Interviewer: The target is a STAS domain-containing protein from Streptomyces, and the binder is a 66-residue minibinder.

Target sequence: MTVSPADPGPVAEVHLTEHAAVVTLSGALDMDSAPLLHWAVEDARASGKQIVVDVAHLSFLDLPPLHELLAPLEDGRSVWIAGPLAAEPRRLLQATGTDRALRFFPHVRDALAAAAPG

Starting binder sequence: LRSRFLRELMERLADRFRRRAGADRVRVEVERLEERRGIVLFRFEFTADNGSRDEKYVLIPASALQ

A model of the two together, with the target as the first chain:
């Protein structure tokens, strides 16, 4: 079964930890999701903390939401990606050359450890 | 009556926090904060029976809540 009531569309969670703002993405992020991601990234940027995007549950990523994820780079802020990428999002990052602008971690806990001082 | 999607999301996030906090039970409280362009912002607050607390902001398409 490819459809279930528990998968009605994309969700973004914003969790402010001591040293990082973690944006957790679930589902398929297409053109219609760009405003949702814009809002999540705005909140993460406003924290002033290291931005960590957890992609472990991300199944699809289109160009408009990708541009929203990259917006902090335009202001000199770094964006860290945590978690394994599914094949579709990974191909998009490689095809656009975006993977060279980002720092990757195997899991959120690794990114959080790197964000912590000392 | 709350949406089924939101109830299931509350349960999943509460369970994730319970495991991380090492707790037996977790209470979750959800507050709808704002809606923009068909997207709803919620605050989820978690309180574990061992005293651990946390909060997250969750963005959900309004269409998913129907």
């Amino acid at each position: 079964m490819t459809v279930s009531p528990a998968d009605p569309g994309p969700v973004a969670e914003v969790h402010l930890t001591e040293h990082a703002a973690v944006v957790t993405l679930s589902g398929a992020l297409d053109m219609d999701s760009a405003p949702l991601l814009h809002w999540a990234v705005e909140d993460a940027r406003a924290s002033g903390k290291q931005i960590v995007v957890d992609v472990a549950h991300l199944s699809f990523l289109d160009l408009p939401p990708l541009h929203e994820l990259l917006a902090p780079l335009e202001d000199g802020r770094s964006v860290w990606i945590a978690g394994p990428l599914a094949a579709e999002p990974r191909r998009l990052l490689q095809a656009t050359g975006t993977d060279r602008a980002l720092r990757f971690f195997p899991h959120v806990r690794d990114a959080l450890a790197a964000a912590a001082p000392g | 009556l709350r949406s089924r999607f939101l109830r299931e999301l509350m349960e999943r996030l509460a369970d994730r926090f319970r495991r991380r906090a090492g707790a037996d039970r977790v209470r979750v409280e959800v507050e709808r904060l704002e809606e923009r362009r068909g997207i709803v912002l919620f605050r989820f607050e978690f309180t574990a029976d061992n005293g651990s607390r946390d909060e997250k902001y969750v963005l959900i398409p309004a269409s998913a809540l129907q």

Designer: Both the structures and the direction of every binding change discussed here are computed; no measurement has confirmed them.

Interviewer: The starting design is the current lead. How does p.Arg36Val alter the way the binder recognises the target?

Designer: Recognition is predicted to worsen, by a wide margin, so the lead stays. Arg36 sits on the binder's first strand, where it lies against the target's Trp39 and forms a salt bridge with the target's Glu42. With valine, the model finds no arrangement it can trust. A likely reason is that valine has no charge to offer Glu42.

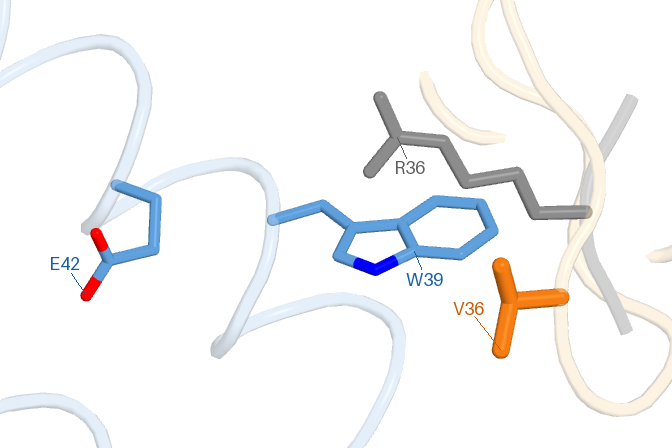
Close-up of p.Arg36Val with target residues Trp39 and Glu42; the old side chain is gray, the new one orange and the target blue. Throughout, dashed lines are the polar contacts of just the one model drawn; the discussion ignores those that don't recur across predictions.

Interviewer: Could you give me your best estimate of whether p.Glu8Gln/p.Leu13Phe/p.Arg36Gln strengthens, weakens or preserves binding?

Designer: It weakens binding greatly, by this computed estimate, and the lead is kept. In the lead, Glu8 on the first helix has no lasting contact with the target, Leu13 on the same helix rests on the target's Glu13, and Arg36 makes its salt bridge with Glu42. The variant yields no dependable pose, so its new contacts can't be read. Glutamine is polar but uncharged, so losing the Arg36 charge may again contribute, though three substitutions change together and none can be singled out.

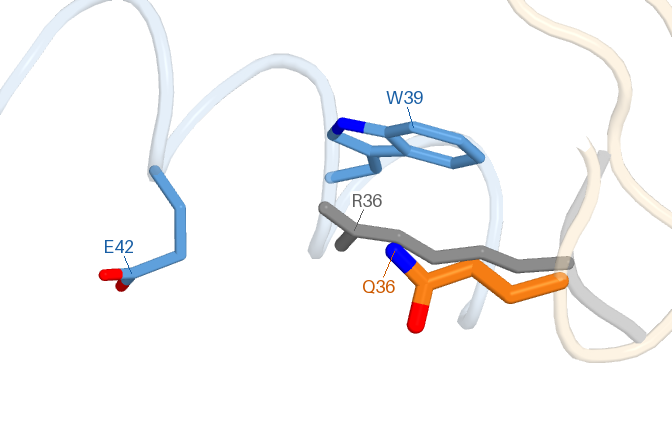
Close-up of p.Arg36Gln with target residues Trp39 and Glu42.

Interviewer: If p.Glu34Arg/p.Ile39Val/p.Lys56Thr were made, would you call the result a stronger or weaker binder?

Designer: Much weaker, as predicted, so this candidate is dropped. On the first strand, Glu34 gives up its contact with the target's Trp39, and the new arginine pairs with Asp43 instead. On the second strand, valine at 39 still covers Pro35, Leu36 and Trp39. On the third, Lys56 loses its salt bridge with the target's Glu13, while threonine hydrogen-bonds to Glu13 and to the backbone of Val14. Elsewhere, the binder's Leu13 and Leu41 lose their packing and Arg36 loses its salt bridge. Those losses may outweigh the new polar contacts, but the candidate doesn't show which substitution causes them.

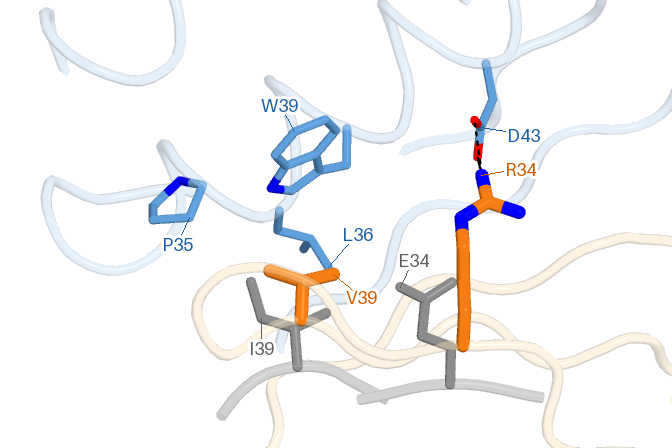
Close-up of p.Ile39Val and p.Glu34Arg with target residues Pro35, Leu36, Trp39 and Asp43.

Interviewer: Would p.Leu9Tyr/p.Arg36Trp/p.Tyr57His strengthen how the binder grips the target?

Designer: No, the grip is predicted to weaken severely, and the lead doesn't change. Leu9, on the helix, only grazes the target's Val11; Arg36 holds Glu42; and Tyr57, on the third strand, pairs backbone to backbone with the target's Val14. In the variant the binder moves to a different placement, and none of the three new residues keeps a steady contact. Tryptophan is large and aromatic but can't replace arginine's charge, which may be part of the problem. The shared change of pose prevents a firmer assignment.

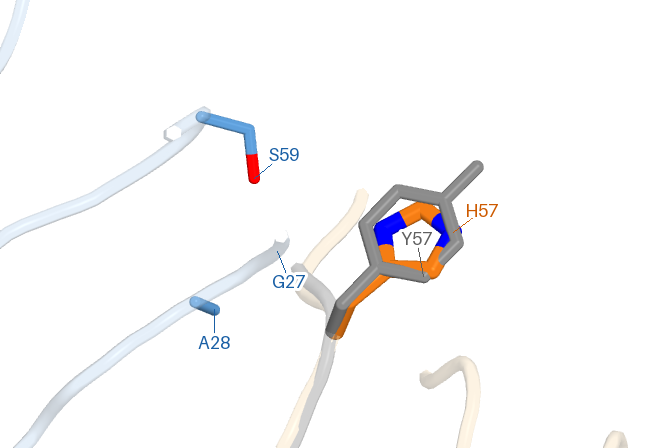
Close-up of p.Tyr57His, with the old binder laid onto the new pose and target residues Gly27, Ala28 and Ser59 drawn.

Interviewer: How does p.Lys56Asn alter the way the binder recognises the target?

Designer: Recognition is predicted to improve, and this candidate becomes the current lead. Lys56 on the third strand has a salt bridge with the target's Glu13 and lies against His15. Asparagine, shorter and neutral, keeps a hydrogen bond to Glu13 but gives up the His15 contact. Its polarity suits Glu13, yet the contacts look fewer rather than richer, so they don't explain the gain.

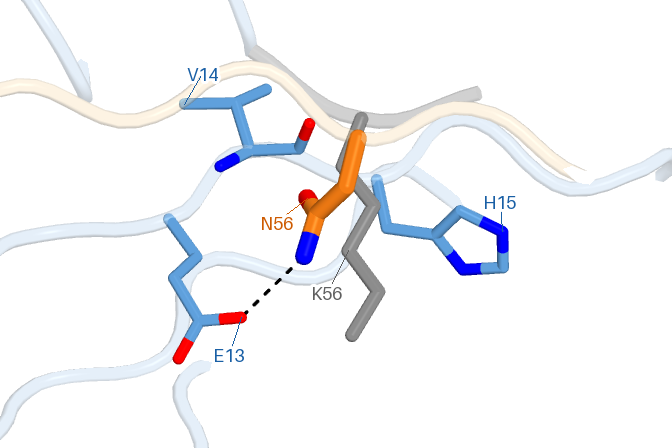
Close-up of p.Lys56Asn with target residues Glu13, Val14 and His15.

Interviewer: Could you give me your best estimate of whether p.Phe5Asp strengthens, weakens or preserves binding?

Designer: It weakens binding by a large amount, by this computed estimate, so Phe5 stays. That residue is near the start of the helix, against the target's Pro8 and Val11. Aspartate still touches Pro8 but loses Val11, and the binder's Val58, Leu59 and Pro61 each lose a contact too. The probable reason is that a small, charged side chain is a poor substitute for an aromatic ring beside nonpolar residues.

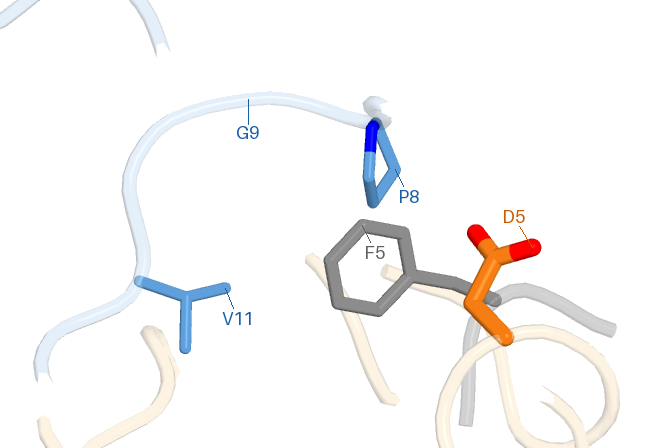
Close-up of p.Phe5Asp with target residues Pro8, Gly9 and Val11.

Interviewer: If p.Arg37Val were made, would you call the result a stronger or weaker binder?

Designer: Far weaker, on the prediction, and the lead is retained. Arg37 sits in a loop and has only a glancing contact with the target's Pro35, which valine loses. Arg36 gains a salt bridge with Asp43, but Glu34 and Leu41 come away from Trp39, and Val58 from Glu13. The damage is mostly at neighbouring positions, and the contacts don't reveal why this one change spreads so far.

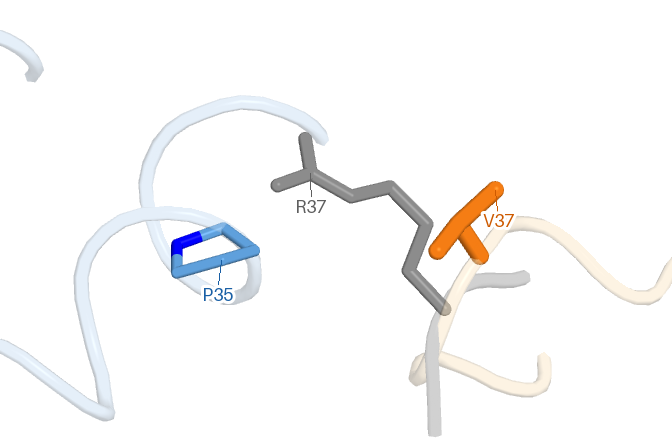
Close-up of p.Arg37Val with target residue Pro35.

Interviewer: Would p.Ile60Val strengthen how the binder grips the target?

Designer: No, binding is predicted to stay roughly where it is, so the lead is unchanged. Ile60, on the third strand, lightly touches the target's Leu36. Valine rests on Val11 instead, while the neighbouring Leu59 loses its contact with Leu36. Both side chains are nonpolar and close in size, which fits the small effect.

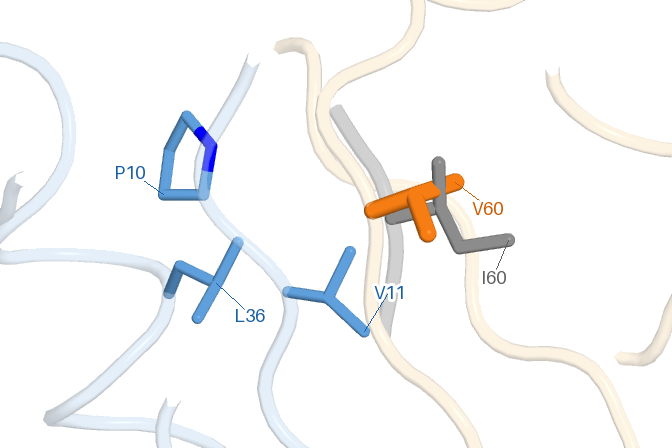
Close-up of p.Ile60Val with target residues Pro10, Val11 and Leu36.

Interviewer: How does p.Ile39Val, now on its own, alter the way the binder recognises the target?

Designer: Recognition is predicted to be essentially unchanged, and the lead keeps Ile39. On the second strand, both isoleucine and valine cover the target's Pro35, Leu36 and Trp39. Valine is slightly smaller but equally nonpolar, which probably explains the tolerance.

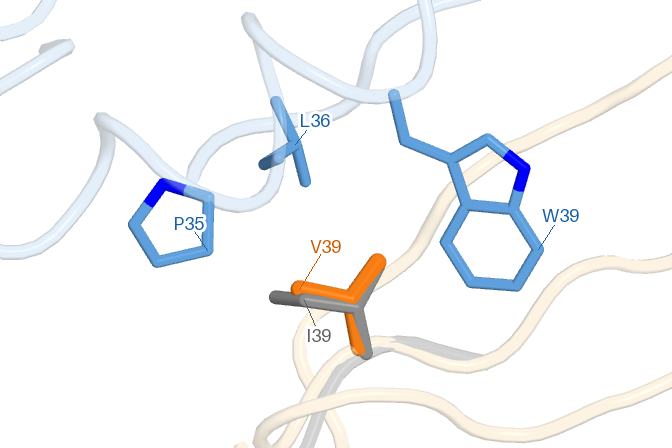
Close-up of p.Ile39Val with target residues Pro35, Leu36 and Trp39.

Interviewer: Could you give me your best estimate of whether p.Glu55Gln/p.Val58Thr/p.Leu59Ala strengthens, weakens or preserves binding?

Designer: It weakens binding drastically, by this modelled estimate, and the lead stands. All three positions are on the third strand. Glu55 lightly touches the target's His15, and Val58 rests on Glu13. Leu59 pairs through its backbone with Ala12 and covers Ala12, Leu36, Trp39 and Ala40. No reliable pose emerges for the variant. Alanine's small side chain may leave much of that nonpolar surface uncovered, but the other two changes could matter as well.

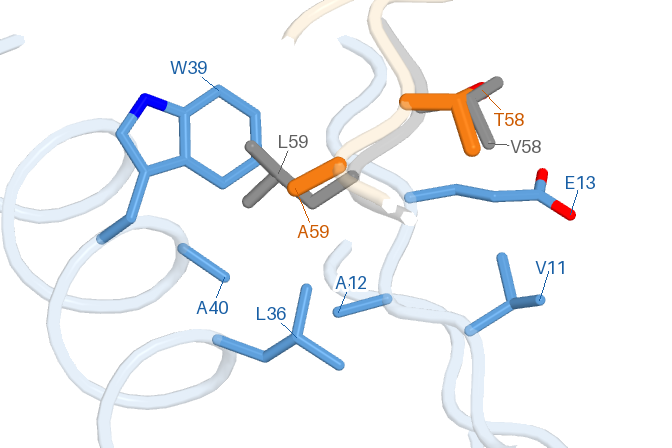
Close-up of p.Leu59Ala and p.Val58Thr with target residues Val11, Ala12, Glu13, Leu36, Trp39 and Ala40.

Interviewer: If p.Asn56Arg/p.Tyr57Phe/p.Leu59Phe were made, would you call the result a stronger or weaker binder?

Designer: Weaker, by prediction, though not as badly as many of the others, so the lead remains. Arginine at 56 trades the hydrogen bond with the target's Glu13 for contacts with His15, and the binder's Asp54 loses its own contacts there. Phenylalanine at 57 keeps the backbone pairing with Val14. At 59, phenylalanine also keeps its backbone bond and reaches further, to Val14 and Asp43. The lost contacts cluster around Asn56 and Asp54, which may point to the arginine, but this candidate alone doesn't settle it.

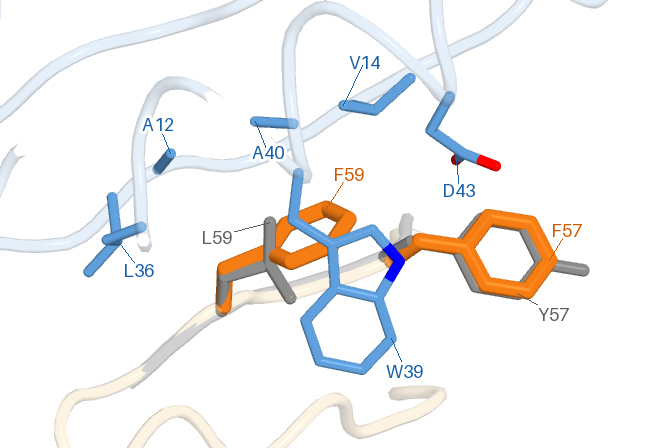
Close-up of p.Leu59Phe and p.Tyr57Phe with target residues Ala12, Val14, Leu36, Trp39, Ala40 and Asp43.

Interviewer: Would p.Glu35Tyr strengthen how the binder grips the target?

Designer: No, it is predicted to weaken the grip heavily, and Glu35 is kept. That first-strand residue only brushes the target's Trp39. Tyrosine replaces a charged side chain with a bulky aromatic one, and the model no longer gives a credible complex. So slight a starting contact doesn't explain so large a loss.

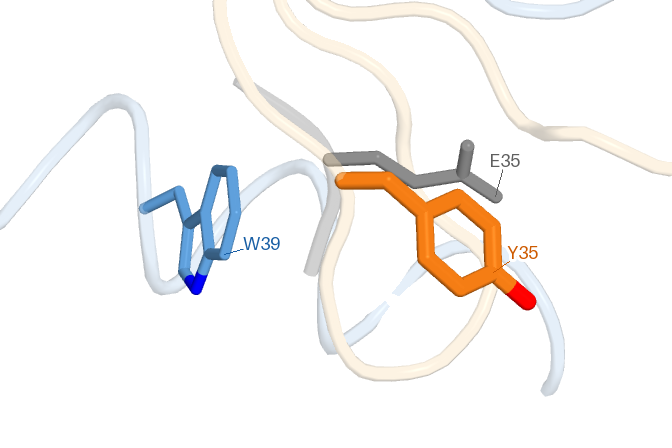
Close-up of p.Glu35Tyr with target residue Trp39.

Interviewer: How does p.Glu55Arg alter the way the binder recognises the target?

Designer: Recognition is predicted to worsen markedly, and the lead holds. Glu55 has little contact beyond a light touch on the target's His15. Arginine reverses the charge and finds a salt bridge with Asp43, but the whole binder shifts. Arg37 and Glu34 pick up new contacts, while Phe5 loses Val11, Leu13 loses Glu13 and Arg36 loses its packing on Trp39. The new charge pair probably comes at the expense of the original interface.

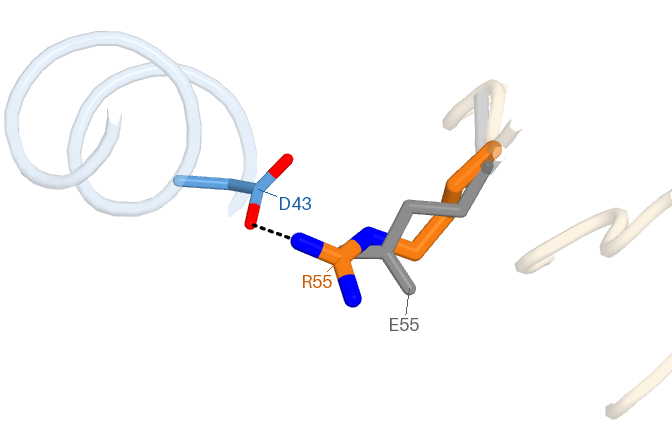
Close-up of p.Glu55Arg, with the old binder laid onto the new pose and target residue Asp43 drawn.

Interviewer: Could you give me your best estimate of whether p.Glu34Ile/p.Leu41Met/p.Leu59Glu strengthens, weakens or preserves binding?

Designer: It weakens binding profoundly, by this computed estimate, so nothing is carried forward. In the lead, Glu34 and Leu41 both lie against the target's Trp39, and Leu59 covers its nonpolar neighbours. The variant has no pose worth reading. Glutamate at 59 would put a charge among those nonpolar residues, a plausible cause, but the three effects can't be separated.

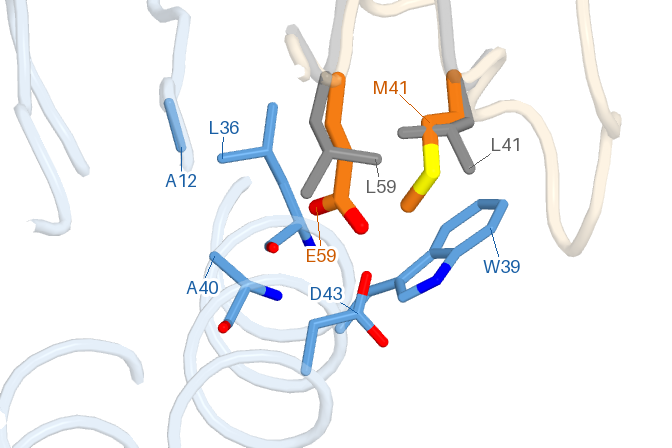
Close-up of p.Leu59Glu and p.Leu41Met, with the variant laid onto the earlier design's pose and target residues Ala12, Leu36, Trp39, Ala40 and Asp43 drawn.

Interviewer: If p.Glu35Phe/p.Val58Glu/p.Leu59Met were made, would you call the result a stronger or weaker binder?

Designer: Much weaker, the model predicts, and the lead survives. Glu35 grazes the target's Trp39, Val58 rests on Glu13, and Leu59 sits in its nonpolar patch. Again, no convincing complex forms. Glutamate at 58 would place a negative charge near the target's own Glu13, so repulsion is a reasonable suspect, though not an isolated one.

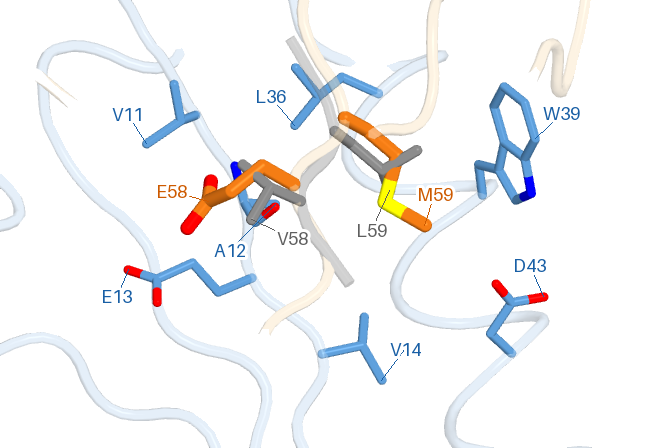
Close-up of p.Leu59Met and p.Val58Glu, with the variant laid onto the earlier design's pose and target residues Val11, Ala12, Glu13, Val14, Leu36, Trp39 and Asp43 drawn.

Interviewer: Would p.Ile39Val/p.Leu41Lys/p.Tyr57Phe strengthen how the binder grips the target?

Designer: Yes, it is predicted to strengthen binding, and all three substitutions enter the current lead. Valine at 39 keeps the contacts with Pro35, Leu36 and Trp39. Lysine at 41, on the second strand, still lies against Trp39 and adds a salt bridge with the target's Asp43. Phenylalanine at 57 retains the backbone pairing with Val14, while Val58 loses its contact with Glu13. The new opposite-charge pair may help, but the gain belongs to the set. The valine alone made no real difference on the same lead.

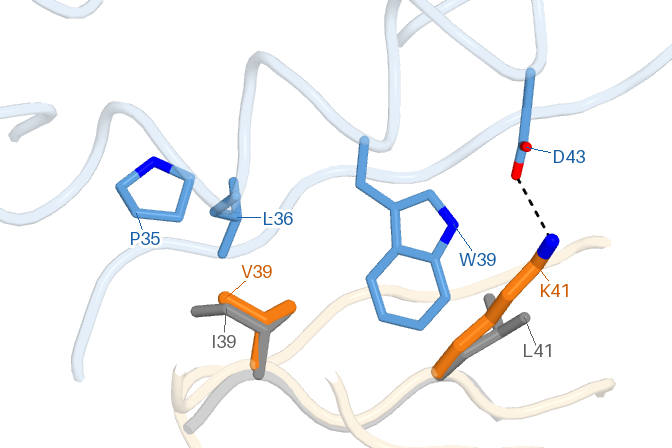
Close-up of p.Ile39Val and p.Leu41Lys with target residues Pro35, Leu36, Trp39 and Asp43.

Interviewer: How does p.Leu59Phe, by itself, alter the way the binder recognises the target?

Designer: Recognition is predicted to be about the same, so Leu59 stays. Phenylalanine keeps the backbone bond to the target's Ala12 and the packing on Ala12, Trp39 and Ala40. It adds Val14 and Asp43 but loses Leu36. Both side chains are large and nonpolar, which probably explains the even result.

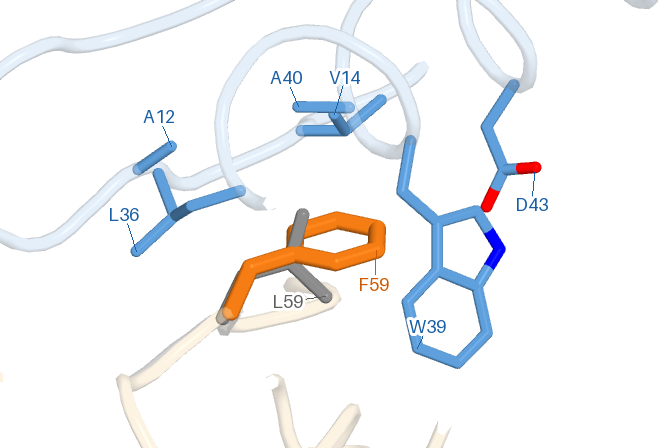
Close-up of p.Leu59Phe with target residues Ala12, Val14, Leu36, Trp39, Ala40 and Asp43.

Interviewer: Which design finishes as the best, then?

Designer: The one carrying p.Ile39Val/p.Leu41Lys/p.Lys56Asn/p.Tyr57Phe. It is predicted to bind far better than the starting design, with a confidently modelled interface.

Final binder sequence: LRSRFLRELMERLADRFRRRAGADRVRVEVERLEERRGVVKFRFEFTADNGSRDENFVLIPASALQ

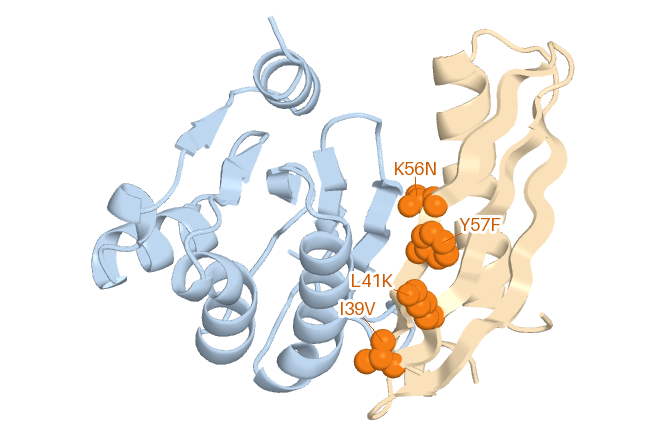
The whole final complex, with the target pale blue, the binder pale orange and the side chains that differ from the start shown as orange spheres.

Interviewer: What does this target want from a binder?

Designer: The predictions favor a nonpolar patch framed by well-placed charges. Position 5 wants a nonpolar, preferably aromatic side chain against Pro8 and Val11; aspartate there is costly. Position 39 accepts isoleucine or valine against Pro35, Leu36 and Trp39. Position 59 takes leucine or phenylalanine equally well, while alanine, glutamate and methionine appear only in failed combinations.

Position 36 favors arginine, facing Trp39 and Glu42. Valine fails there alone, and glutamine and tryptophan fail in company. Lysine at 41 looks useful near Asp43, though its share of the gain isn't isolated. At 56, asparagine beats lysine beside Glu13; threonine and arginine there come only in losing sets. Position 57 keeps its backbone pairing with Val14 as tyrosine or phenylalanine.

What to avoid is less obvious from contacts: valine at 37, tyrosine at 35 and arginine at 55 each do serious predicted harm alone, although the original residues hardly touch the target. A light contact is therefore no guarantee that a position is free to change, and a new salt bridge is no guarantee of a better binder.